Reading the interface between a minibinder and Rpo4

The surface we are looking at runs along a strand at the target's N-terminus and spreads onto the neighbouring helices. It belongs to Rpo4, a subunit of DNA-directed RNA polymerase from Ferroplasmaceae, and the design covering it is a minibinder of 79 residues.

Here is the target: MKITYKTNNEVFNMLSNVEERTPSENDTLAYVEKFLKYDKDADLKQIYNDISKVHKLPREAIVKIIDIKPSSTEELMAILNSYNVAADNKVLDSILDILRVL

And here is the starting binder: PSALEYLLRLARGNLLIFVRKGEPPEYLAAPGRAAGERAGRADPEGRRAIVVVEFDPDDPEDRATFEAFRATPAGRLYQ

Here is the predicted structure of the unmutated complex.
């Protein structure tokens, strides 16, 4: 089995292209659409890559940061703590700056 | 941990989408009850991540793992 973490935007685009969705697929599509923080056509690949260069993070942590779009160091730190990742304020500010471009 | 144990751990904290290996991707199961759980109990600062599990239908080990997952209490929530 291959395990891949996807942003809400990635899942939205995947499910939107399914011609005849099952009820479960429709439920998942409604979930991700409700929590989108970015335009449906936003290109988040560059944002993902930029964050990955600032600090060593598991993929799941980067995906969570993108999906939540934290606006404060406190909010971002709470996310990193849930993944047992330590970061100083310079790292936190750099990640927040990357997210502000959107 | 076994493949099954790993899937069970993922399902505790995340939403799983099973897809068949191939092009275009086909969905085998999605979280029918995940919407209700996200409303009240995601991690305190965020929402559950979406995890795509690519399953090879021609691999007997993948098939056995997928069927074992669906037989568990957690897996029965997936349709």
């Amino acid at each position: 089995m291959k395990i891949t973490y996807k942003t809400n935007n990635e899942v939205f685009n995947m499910l939107s292209n399914v011609e005849e969705r099952t009820p479960s697929e429709n439920d998942t599509l409604a979930y991700v659409e409700k929590f989108l923080k970015y335009d449906k056509d936003a290109d988040l690949k560059q944002i993902y890559n930029d964050i990955s260069k600032v600090h060593k993070l598991p993929r799941e942590a980067i995906v969570k940061i993108i999906d939540i779009k934290p606006s404060s160091t406190e909010e971002l730190m709470a996310i990193l703590n849930s993944y047992n990742v330590a970061a100083d304020n310079k790292v936190l500010d750099s990640i927040l700056d990357i997210l502000r471009v959107l | 941990p076994s493949a099954l144990e790993y899937l069970l751990r993922l399902a505790r904290g995340n939403l799983l989408i099973f897809v068949r290996k191939g092009e275009p991707p086909e969905y085998l199961a999605a979280p029918g009850r995940a919407a209700g759980e996200r409303a009240g109990r995601a991690d305190p600062e965020g929402r559950r991540a979406i995890v795509v599990v690519e399953f090879d239908p021609d691999d007997p080990e993948d098939r056995a793992t997928f069927e074992a997952f669906r037989a568990t209490p957690a897996g029965r929530l997936y349709q």

Every structure and binding effect you meet here is a computational prediction, with no laboratory measurement behind it. Each round makes one mutation in the best binder so far, which we call the parent.

We begin with I50W, on the binder's third strand. Ile50 makes a backbone hydrogen bond with the target's Lys6 and rests against its Val11, Tyr31 and Val32. With this mutation, predicted binding should stay about the same. Tryptophan keeps those contacts, reaches target Thr28 and hydrogen-bonds to target Asn8, while binder Ile17 loses Thr28. The gains may be offset by the cost of fitting so large a ring. The parent stays.

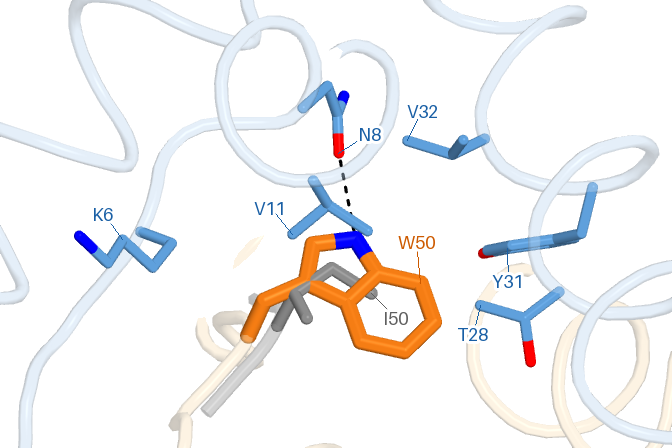
I50W, with the old side chain gray, the new one orange, and target residues including Asn8, Val11, Thr28 and Tyr31 blue. Only one of the repeated predictions is pictured each time, with dashes for its possible hydrogen bonds; only those that persist from model to model count as bonds in the text.

Next is N14M, in a binder loop where Asn14 only grazes the target's Tyr5. What it does, in the prediction, is reduce binding. Methionine does settle against Tyr5, and the backbone of binder Gly46 gains a hydrogen bond to target Lys64, so the contacts don't explain the loss. We keep asparagine.

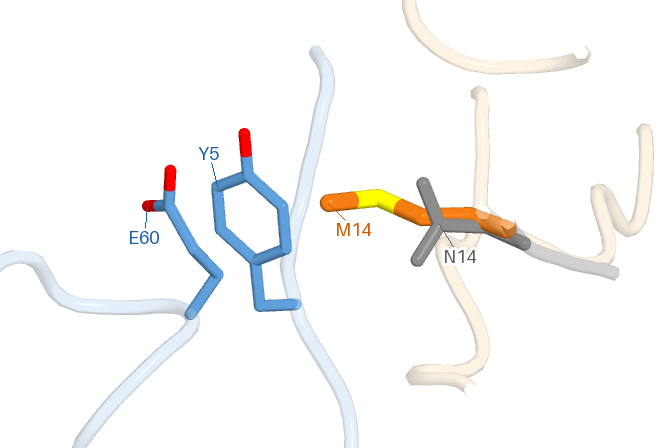
N14M beside target Tyr5 and Glu60.

V53A shortens a third-strand valine that touches the target's Met1 and Ile3. We can label this one neutral for predicted affinity. Alanine holds Met1 but lets go of Ile3; elsewhere, binder Phe18 picks up Met1 and binder Ile17 leaves target Thr28. A smaller nonpolar group seems to be enough here, but it offers no advantage, so valine stays.

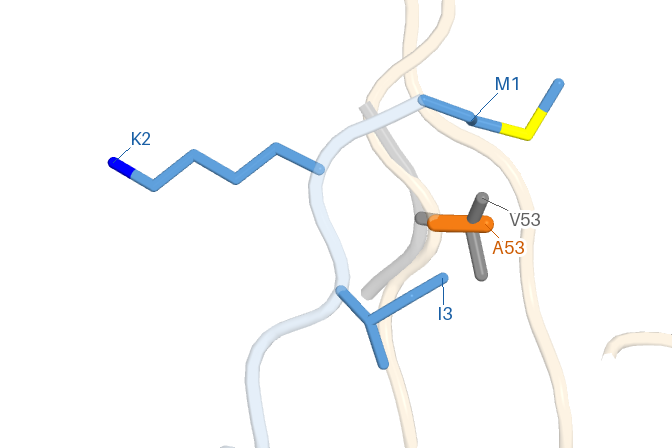
V53A with target Met1, Lys2 and Ile3.

One position along comes E54P. Binder Glu54 lies against the target's Lys2, and their backbones share a hydrogen bond. When proline goes in, the modelled hold on the target should weaken sharply. The binder can no longer be placed reliably, so we have no new contacts to read. Proline lacks an amide hydrogen and restricts the backbone, which probably disrupts the pairing of the strands. We set it aside.

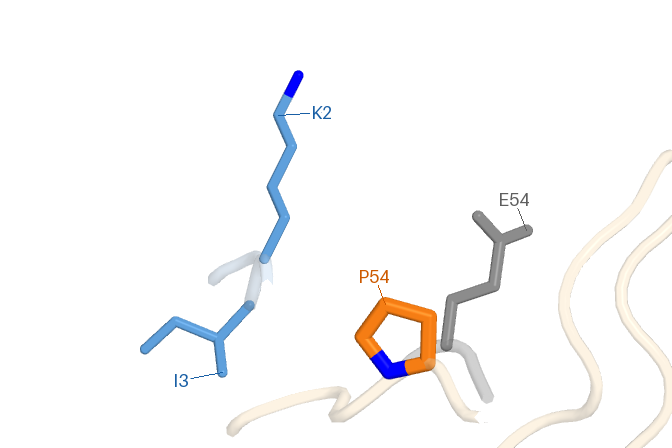
E54P with target Lys2 and Ile3.

With I50F we return to the isoleucine that sits against target Val11, Tyr31 and Val32. Its effect, basically, is to boost predicted binding. Phenylalanine keeps those neighbours and the backbone bond to target Lys6, and takes over target Thr28 from binder Ile17. Binder Gly46 also gains a backbone bond to target Lys64. This ring plausibly fills the nonpolar patch better than isoleucine, without tryptophan's bulk. I50F joins the parent.

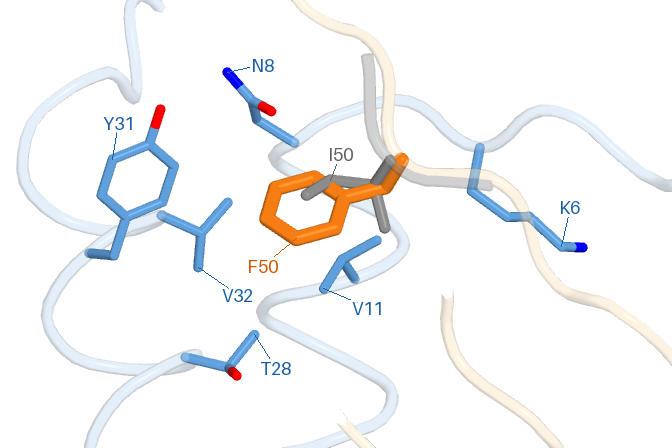
I50F among target Lys6, Asn8, Val11, Thr28, Tyr31 and Val32.

Now take G36L, in the binder's second helix, where Gly36 hardly reaches the target's Tyr31. The computed verdict is strongly affinity-enhancing. Leucine lies against target Asp27 and Tyr31, while binder Ala30 meets target Ser24 and binder Val51 meets target Ile3. Some hydrogen bonds from the binder's backbone to target Asp27 and Lys64 disappear. Covering the tyrosine ring likely outweighs them, and replacing glycine may also steady the helix. We carry G36L forward.

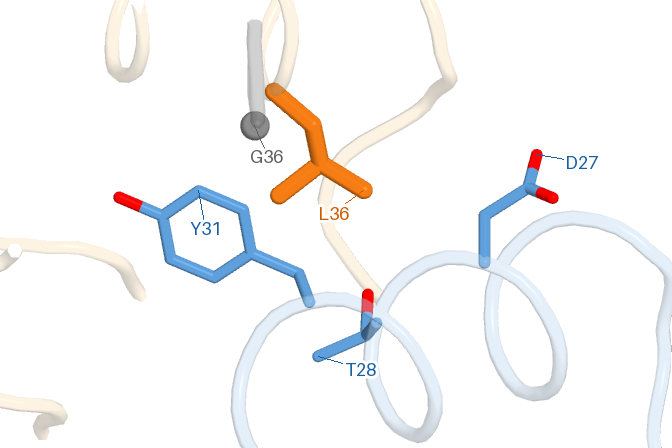
G36L with target Asp27, Thr28 and Tyr31.

Y27V changes the binder's second strand, where the parent's Tyr27 leans on target Met14 and Val18. Once it is applied, binding is expected to strengthen. Valine keeps both contacts and adds target Leu15 and Glu25, and binder Ile17 now reaches Met14, although binder Val51 loses target Ile3. A compact, branched side chain suits a strand and may let the surfaces sit closer. Y27V goes into the parent.

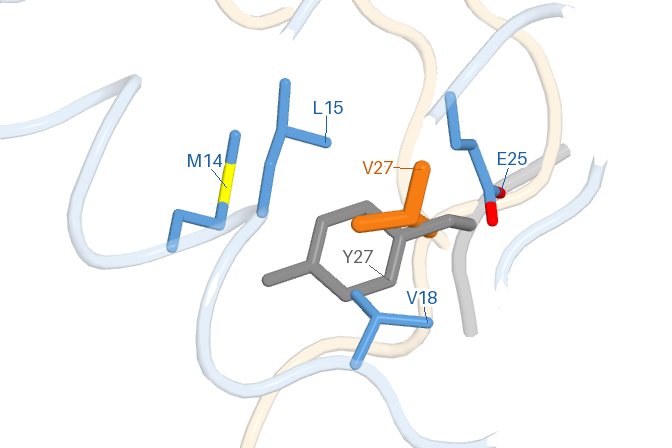
Y27V with target Met14, Leu15, Val18 and Glu25.

On the binder's first strand, V19A trims a valine that just brushes the target's Met14. What this does is leave predicted binding about where it was. Alanine is similarly marginal; binder Ile17 loses Met14, and binder Phe55 gains target Met1. This side chain apparently contributes little to the interface, and the parent is unchanged.

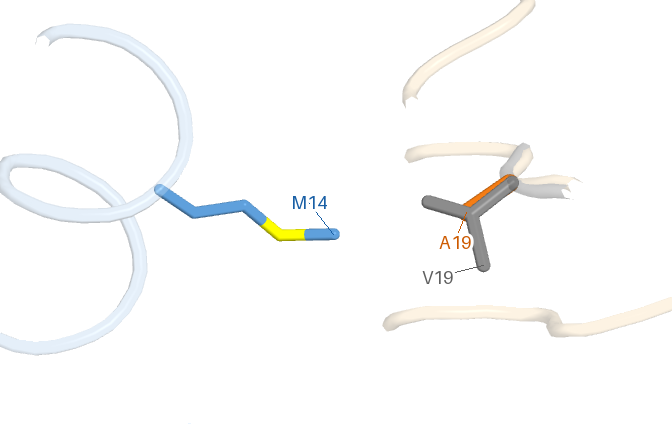
V19A near target Met14.

The next round is G40L, at a second-helix glycine with no consistent contact with the target. We mark it as enhancing predicted affinity. Leucine reaches the target's Tyr31 and Phe35, and binder Val51 regains target Ile3. Sitting one turn from binder Leu36, it probably extends a nonpolar ridge over those aromatic rings. G40L is carried forward.

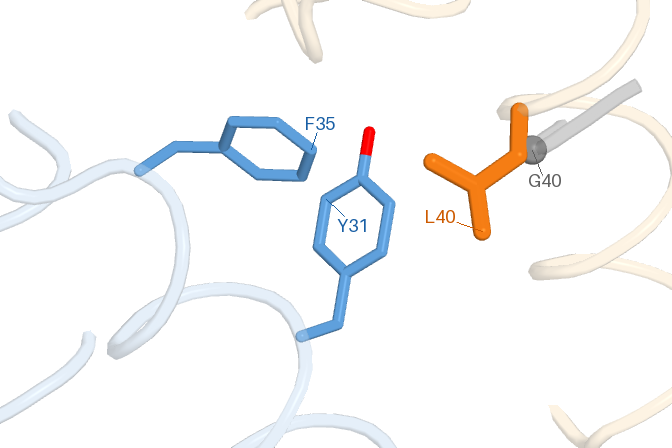
G40L with target Tyr31 and Phe35.

F50W enlarges the binder ring that touches target Val11, Thr28, Tyr31 and Val32. With tryptophan in place, computed binding should persist essentially unchanged. Those contacts and the backbone bond to target Lys6 remain, and a hydrogen bond to target Asn8 appears. An added hydrogen bond need not pay, perhaps because both partners give up water to form it. Phenylalanine stays.

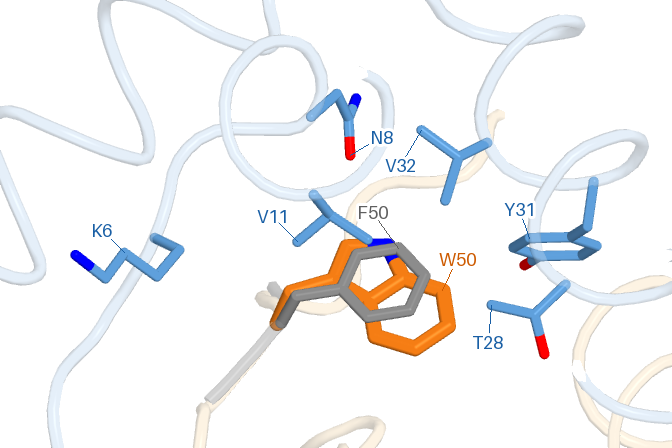
F50W among target Lys6, Asn8, Val11, Thr28, Tyr31 and Val32.

L36R puts a charge where binder Leu36 meets the target's Asp27 and Tyr31. The upshot is a large drop in predicted binding. Arginine still touches both, but no salt bridge to the aspartate appears, and binder Val51 loses target Ile3. The likely reading is that this spot needs nonpolar cover, and a partly buried charge is costly even beside an acid. We keep leucine.

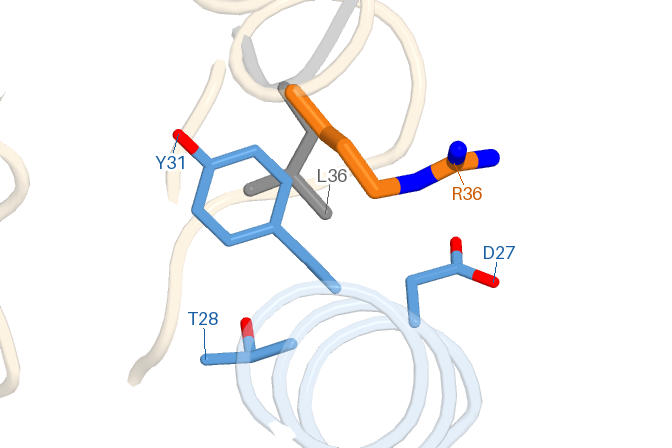
L36R with target Asp27, Thr28 and Tyr31.

Consider L15M, where the binder's first-strand Leu15 rests on the target's Tyr31. The prediction here reads as affinity-neutral. Methionine touches the same ring, which suggests that either nonpolar chain can do the job. The parent keeps its leucine.

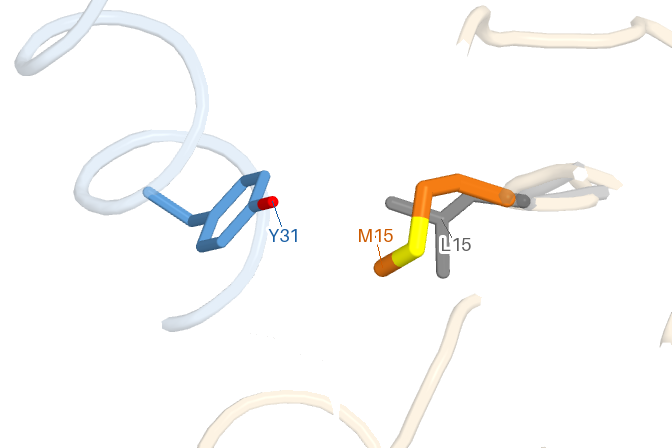
L15M beside target Tyr31.

L15E replaces that same leucine, on target Tyr31, with an acid. When we apply it, the modelled interaction should weaken. Glutamate makes no lasting contact with the target, presumably because its carboxylate prefers water to the aromatic ring. It is not kept.

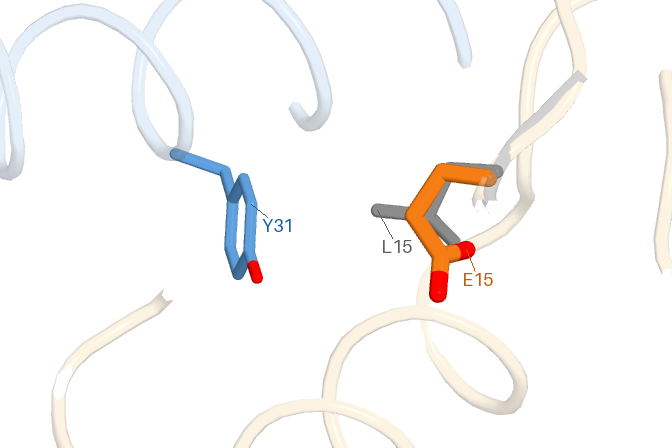
L15E beside target Tyr31.

V53E brings glutamate to the binder valine that touches target Met1 and Ile3. What it does is cut predicted binding severely. Glutamate still reaches both residues, while binder Thr65 loses Met1. Since alanine is tolerated here in an earlier parent, the trouble is probably a charge in nonpolar surroundings more than the loss of valine. The parent stands.

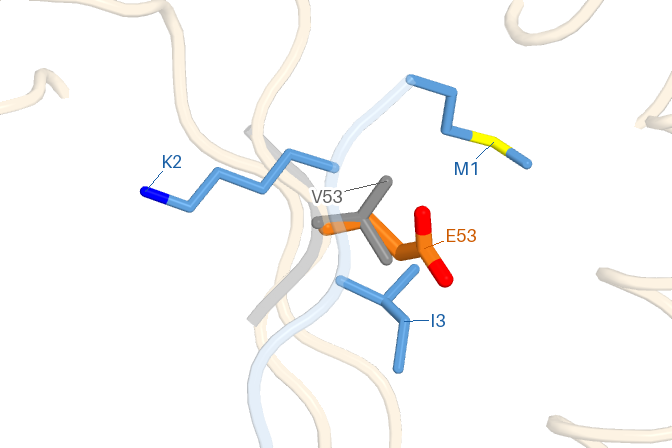
V53E with target Met1, Lys2 and Ile3.

N14L revisits the binder's loop asparagine and its glancing contact with target Tyr5. For computed affinity, the label is neutral. Leucine lies against Tyr5 and binder Val51 gains target Thr4, while binder Ile17 loses target Met14. Neither leucine nor methionine turns contact with Tyr5 into an advantage, so asparagine remains.

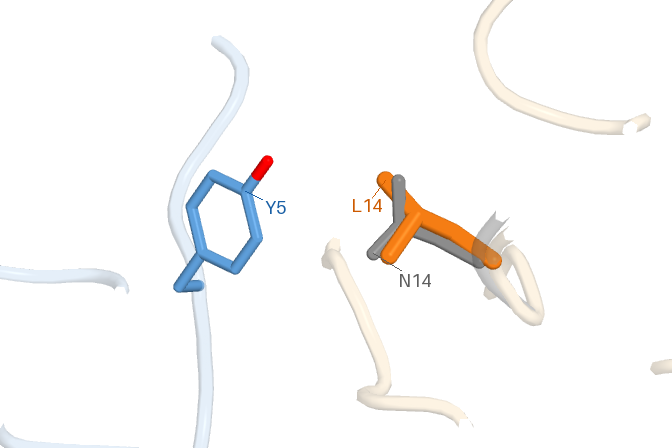
N14L beside target Tyr5.

A49Y enlarges a binder loop alanine that sits against the target's Tyr5. With this change, binding is expected to weaken. Tyrosine keeps Tyr5 and reaches target Glu60, Val63, Lys64 and Tyr83, hydrogen-bonding to Tyr83 and the backbone of Glu60. These added contacts don't account for the result, though crowding is one possibility. Alanine stays.

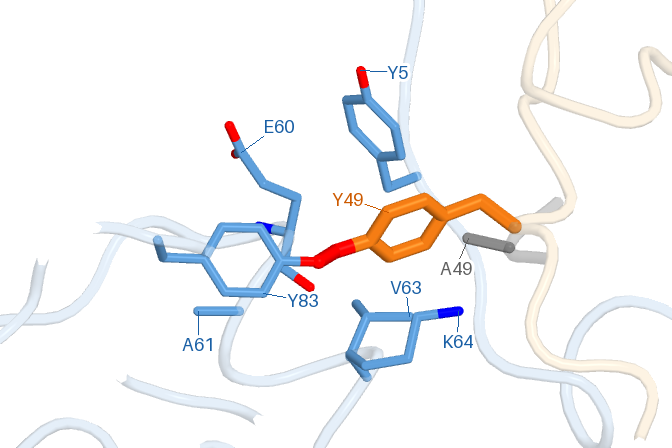
A49Y with target Tyr5, Glu60, Val63, Lys64 and Tyr83.

The best design of the series therefore carries Y27V/G36L/G40L/I50F. Its predicted binding is far better than that of the starting design, and its interface is modelled with confidence.

Here is its sequence: PSALEYLLRLARGNLLIFVRKGEPPEVLAAPGRAALERALRADPEGRRAFVVVEFDPDDPEDRATFEAFRATPAGRLYQ

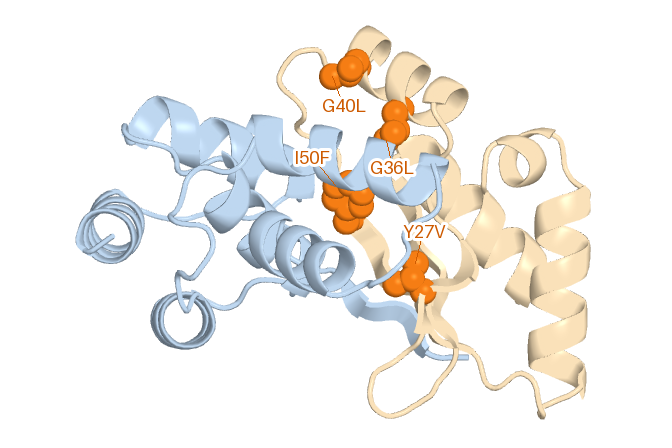
The whole final complex, with the target pale blue, the binder pale orange, and the Y27V/G36L/G40L/I50F side chains as orange spheres.

So what does this target want? The predictions favor, first, an unbroken strand pairing, with the backbones of binder positions 50, 52 and 54 bonded to target Lys6, Thr4 and Lys2. Alongside it, binder position 53 needs a small nonpolar side chain, valine or alanine, by the target's Met1 and Ile3.

Second, they favor nonpolar cover on the target's helices, especially around Tyr31. On the binder, that means leucines at 36 and 40, leucine or methionine at 15, and phenylalanine at 50, where tryptophan adds nothing further. Against the target's Met14, Leu15 and Val18, a compact valine at binder position 27 is preferred to tyrosine.

They disfavor proline at binder position 54, arginine at 36, and glutamate at 15 or 53. Nor do they reward the larger side chains tried at loop positions 14 and 49, where the binder touches more of the target with no gain in predicted binding, and sometimes a loss.